Mutating a nanobody against an AsnC/Lrp ligand-binding domain

A glycine, the one amino acid without a side chain, sits in a helix at this site, near hydrophobic residues and a threonine-rich strand. The target is an AsnC/Lrp ligand-binding domain-containing transcription regulator from Paracoccaceae, and the binder is a nanobody. All structures and binding effects here are model predictions, not experimental findings.

Target sequence: MRCVFVQFRCQPGKTYNVANDIYDREVVSELYSTSGEYDLIAKIYIPEDADVGHWLTEKLFDIPGISRTLTTMTFRAF

Starting nanobody: QVQLVETGGGLVQPGGSLRLSCTASGFTDHFDIMTWYRQAPGKQRELVAVIDYDGEYTNYTDSVRGRFTISRDNTKNMVYLQMNSLKPEDTAVYYCNVFGSPSWGQGTQVTVSS

Numbering is sequential along each chain. Each mutant is built on the running best and compared with it, beginning with the starting nanobody, which the model cannot place confidently on the target.

1. The mutations are Y to P at position 53 in CDR2 and F to Y at position 99 in CDR3. Predicted affinity decreases. Proline restricts the backbone and tyrosine adds a hydroxyl, but neither design has a reliable pose from which to read a cause.

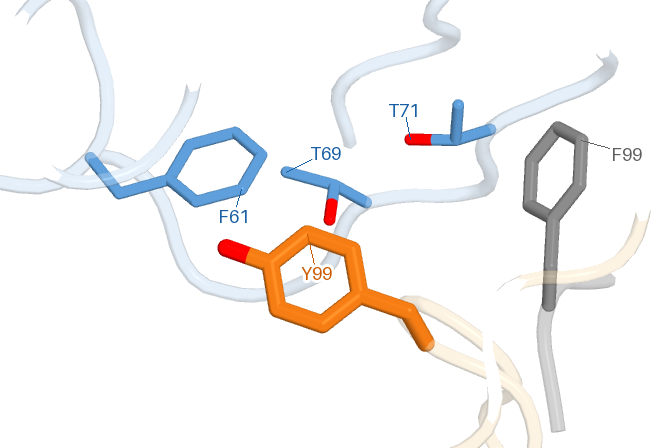
F to Y at position 99 near target F61, T69 and T71, with the old side chain gray, the new one orange and target residues blue. In every panel, a dashed line is a polar contact in that particular model; a bond that most other predictions lack is treated as absent in the text.

2. With I to V at position 33 in CDR1, the mutant underperforms in silico. The side chain loses one carbon, and placement remains too uncertain to explain the result.

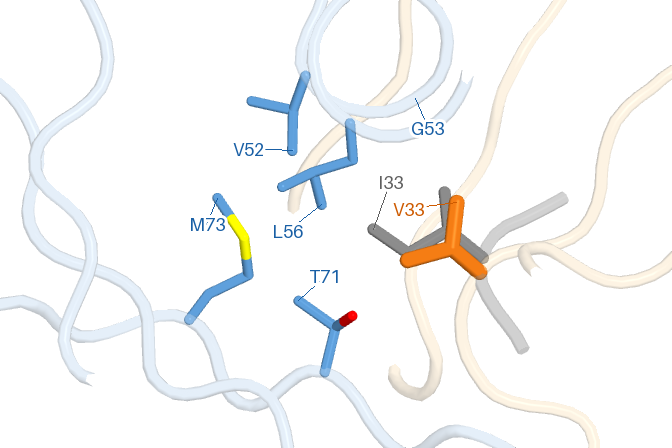
I to V at position 33, with target V52, G53, L56, T71 and M73.

3. Changing T to I at position 35 has a negative predicted effect. A hydrophobic group replaces a hydroxyl, again without a dependable pose to interpret. The starting nanobody remains the running best.

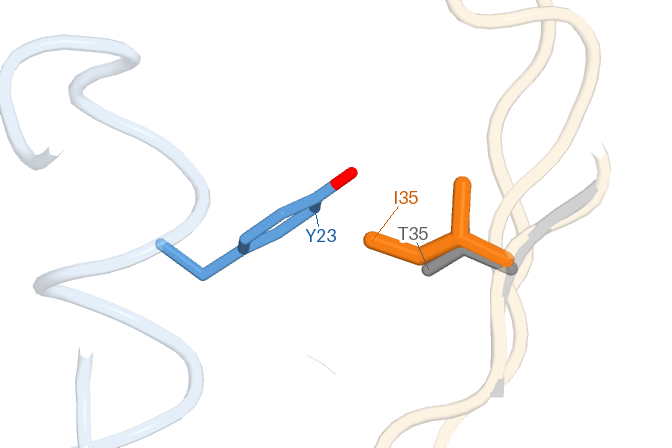
T to I at position 35, with target Y23.

4. This mutant combines T to V at position 28 in CDR1 with D to N at position 52 in CDR2. Predicted affinity increases, and it becomes the running best. A credible pose appears, though the nanobody's V28 makes no consistent contact and its N52 only grazes target M73. Both mutations reduce polarity, but these sparse contacts do not explain the gain or say which matters.

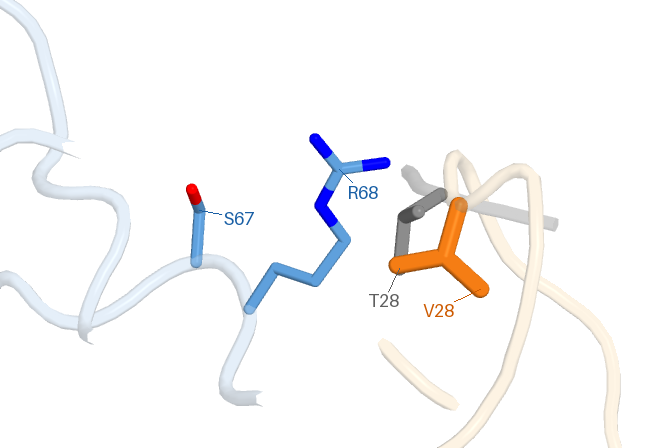
T to V at position 28, with target S67 and R68.

5. Together, V to I at position 28 and Y to F at position 57 in CDR2 are expected to reduce affinity. The nanobody's Y57 hydrogen-bonds to target D51 and rests against V52 and M73. Phenylalanine keeps the ring but lacks the hydroxyl, which may be why the pose becomes uncertain, although I28 could contribute.

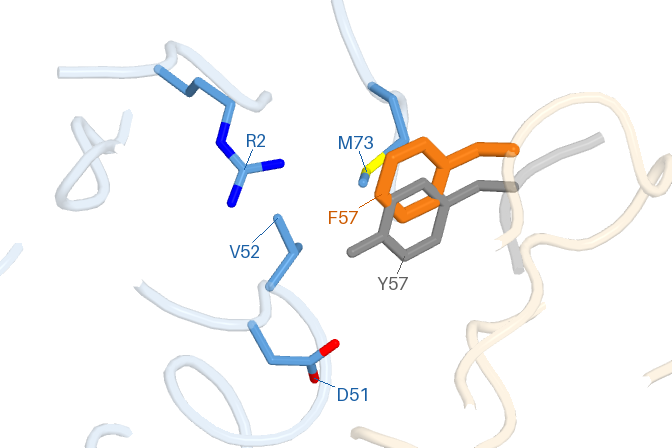
Y to F at position 57, with target R2, D51, V52 and M73.

6. For V to D at position 28 with D to G at position 32, both in CDR1, predicted affinity decreases sharply. The nanobody's D32 lies along target T69, L70 and T71, hydrogen-bonding to both threonines and the T71 backbone. Glycine has no side chain to do this, and the mutant has no reliable placement. The new charge at 28 may also count.

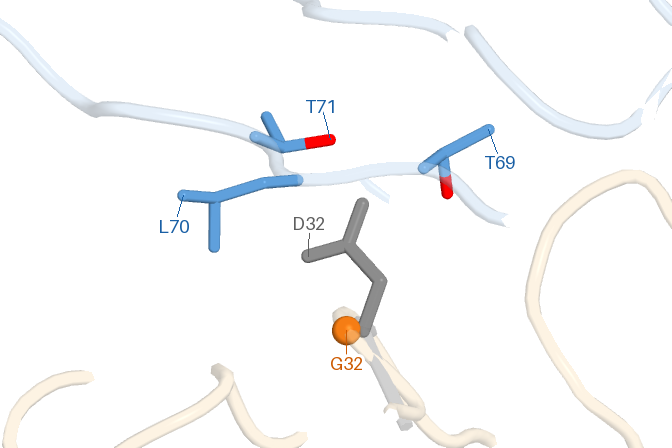
D to G at position 32, with target T69, L70 and T71.

7. Pairing H to D at position 30 in CDR1 with F to Q at position 99 has a strongly negative predicted effect. In the running best, H30 hydrogen-bonds to target Y38 and leans on R68, while F99 contacts target V6, L56, T57, L60 and T69. Polar glutamine plausibly suits that largely hydrophobic patch poorly, but either mutation could account for the loss of a defined pose.

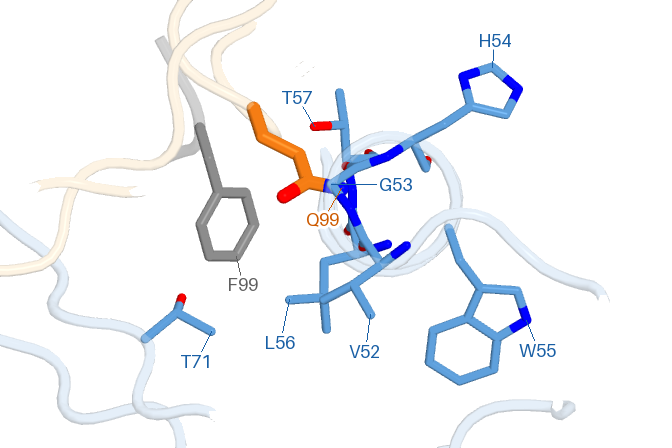
F to Q at position 99, with target G53, L56, T57 and neighbors.

8. The mutant with D to T at position 32 and F to M at position 99 underperforms in silico. Methionine stays hydrophobic, while threonine is neutral and has less reach than aspartate toward the target strand. The pose turns uncertain, and the two effects cannot be separated.

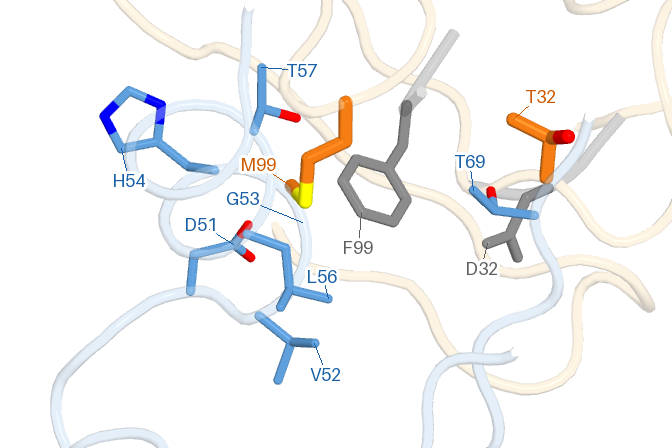
F to M at position 99 and D to T at position 32, with target G53, L56, T57 and T69.

9. With D to E at position 29 in CDR1 and N to S at position 59 in CDR2, predicted affinity decreases. The nanobody's D29 forms a salt bridge with target R68, close to the like charge of target E37, and its N59 hydrogen-bonds to target D51. Lengthening one side chain and shortening the other may upset these pairings; no trustworthy pose remains.

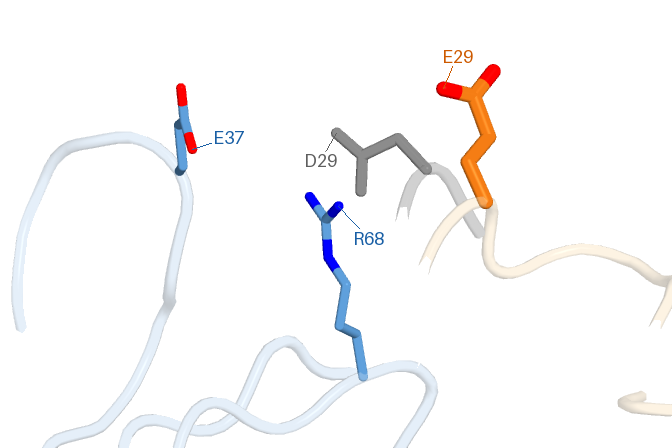
D to E at position 29, with target E37 and R68.

10. Changing F to L at position 99 is expected to enhance affinity greatly, giving a new running best. Leucine keeps the contact with target L56 and trades phenylalanine's other partners for G53 and F61. The pose shifts: the nanobody's Y37 moves its hydrogen bond from target H54 to D51, its Y57 reaches target F75, and its I33 leaves target G53. A smaller hydrophobic side chain seems to fit better against this helix.

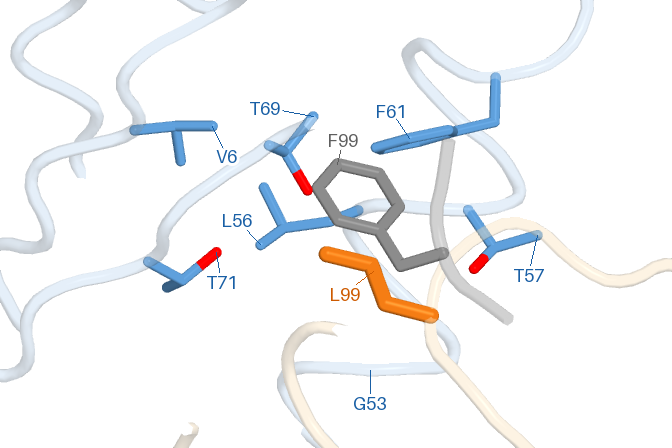
F to L at position 99, with target G53, L56, T57 and F61.

11. The predicted effect of F to Y at position 31 in CDR1 is strongly negative. Neither residue contacts the target consistently, yet the pose shifts, returning the nanobody's Y37 to target H54 and pulling its Y57 off F75. The hydroxyl may act indirectly, through the loop's shape.

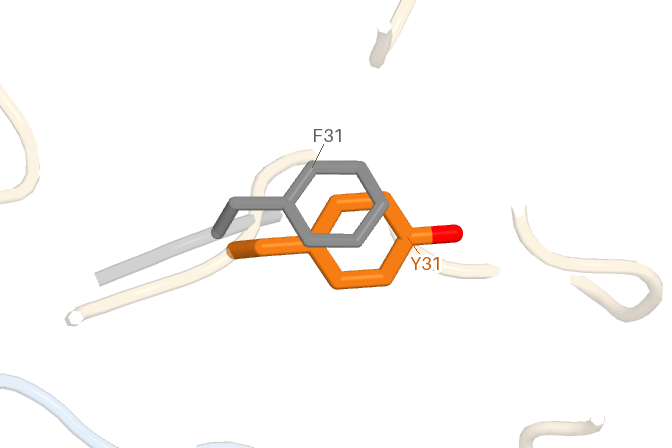
F to Y at position 31, with no target residue close enough to draw.

12. With G to T at position 100 in CDR3, the mutant underperforms badly in silico. The backbone of the nanobody's G100 hydrogen-bonds to target T57. A branched side chain probably crowds this approach or restricts the loop, and the model no longer settles on a pose.

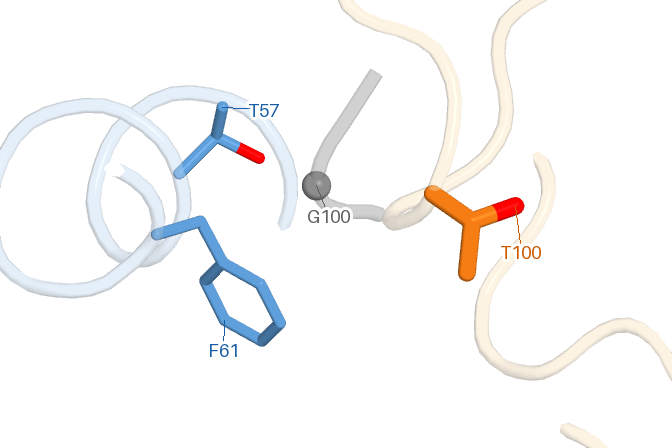
G to T at position 100, with target T57 and F61.

13. Combining V to S at position 28 with D to Y at position 29 decreases predicted affinity steeply. Position 28 stays peripheral, but the nanobody's Y29 merely brushes target R68, where aspartate makes a salt bridge. The pose shifts much as in mutant 11. The missing charge is a likely cause, though it is not tested alone.

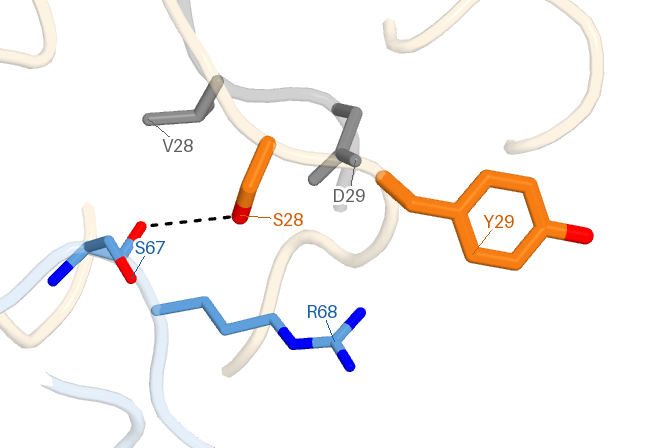
D to Y at position 29 and V to S at position 28, with target S67 and R68.

14. The mutant with N to L at position 52 and L to A at position 99 outperforms the running best in silico and replaces it. Where asparagine skims target T71, leucine packs against both T71 and M73. Alanine gives up target L56 but keeps G53 and F61. The nanobody's I33 regains target G53, while its Y37 leaves D51. Added hydrophobic packing may outweigh the losses, but the credit belongs to the pair.

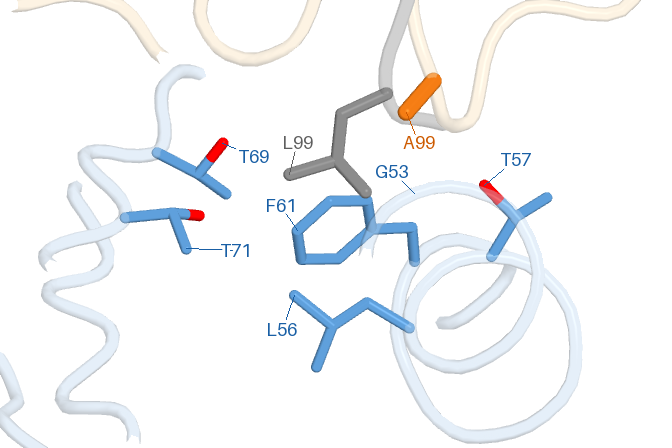
L to A at position 99, with target G53, L56 and F61.

15. Changing D to Q at position 32 is expected to reduce affinity severely. Glutamine can hydrogen-bond, but it is longer and uncharged, and confidence in the pose is lost. This single mutation suggests that target T69 and T71 need aspartate's short, charged side chain.

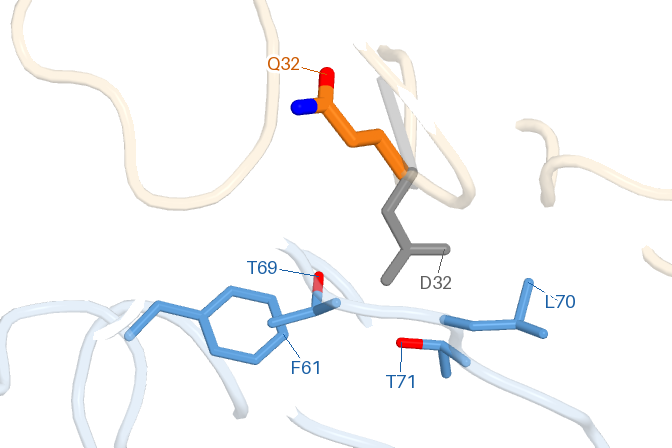
D to Q at position 32, with target T69, L70 and T71.

16. With L to D at position 52 and A to L at position 99, predicted affinity decreases. The nanobody's L99 recovers target L56 and its Y37 returns to D51, but its I33 leaves G53. Aspartate at 52 loses target M73 and hardly meets T71. A charge probably suits this spot less than leucine does, though both positions change together.

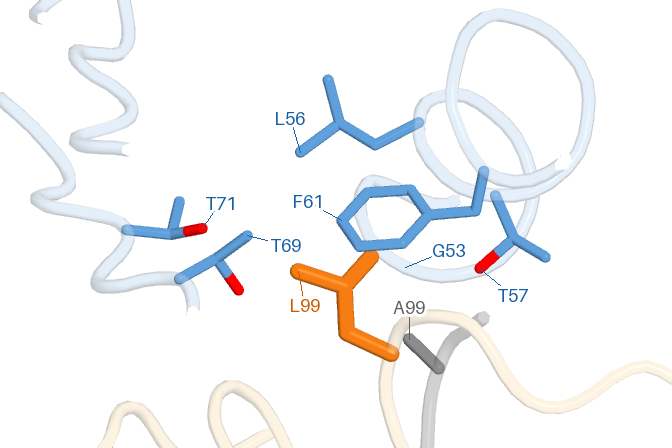
A to L at position 99, with target G53, L56 and F61.

The overall best is mutant 14, with a confidently modelled interface and far higher predicted affinity than the start. Its net mutations are T to V at position 28, D to L at position 52 and F to A at position 99.

Final nanobody: QVQLVETGGGLVQPGGSLRLSCTASGFVDHFDIMTWYRQAPGKQRELVAVILYDGEYTNYTDSVRGRFTISRDNTKNMVYLQMNSLKPEDTAVYYCNVAGSPSWGQGTQVTVSS

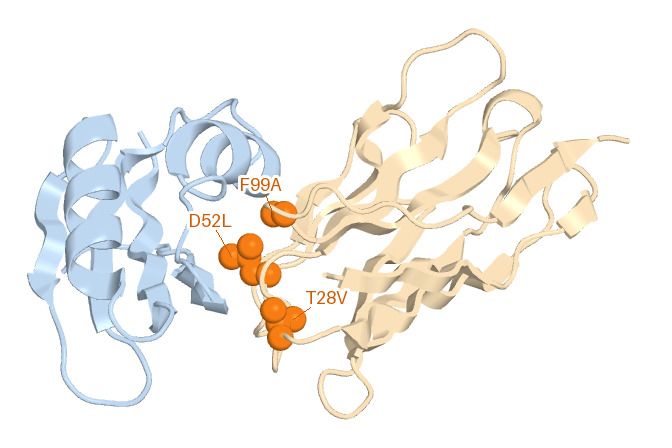
The final complex, with the target pale blue, the nanobody pale orange and side chains that differ from the start as orange spheres.

For this target, the predictions favor a polar CDR1 along the strand: nanobody D32 hydrogen-bonding to target T69 and T71, with D29 and H30 engaging target R68. Beside it they favor hydrophobic packing, with nanobody I33 and a nonpolar residue smaller than phenylalanine at 99 against target G53 and F61, and nanobody L52 against target T71 and M73. The nanobody's Y57 offers a ring to target M73 and F75 and a hydrogen bond to R2, while its G100 brings the backbone to target T57.

The clearest things to avoid in the nanobody are glutamine at 32, threonine at 100, a return to phenylalanine at 99, and tyrosine at 31, even though that position makes no steady contact. Replacing D29, H30 or Y57, or placing a charge at 52, also looks unfavorable, but that evidence comes only from double mutants.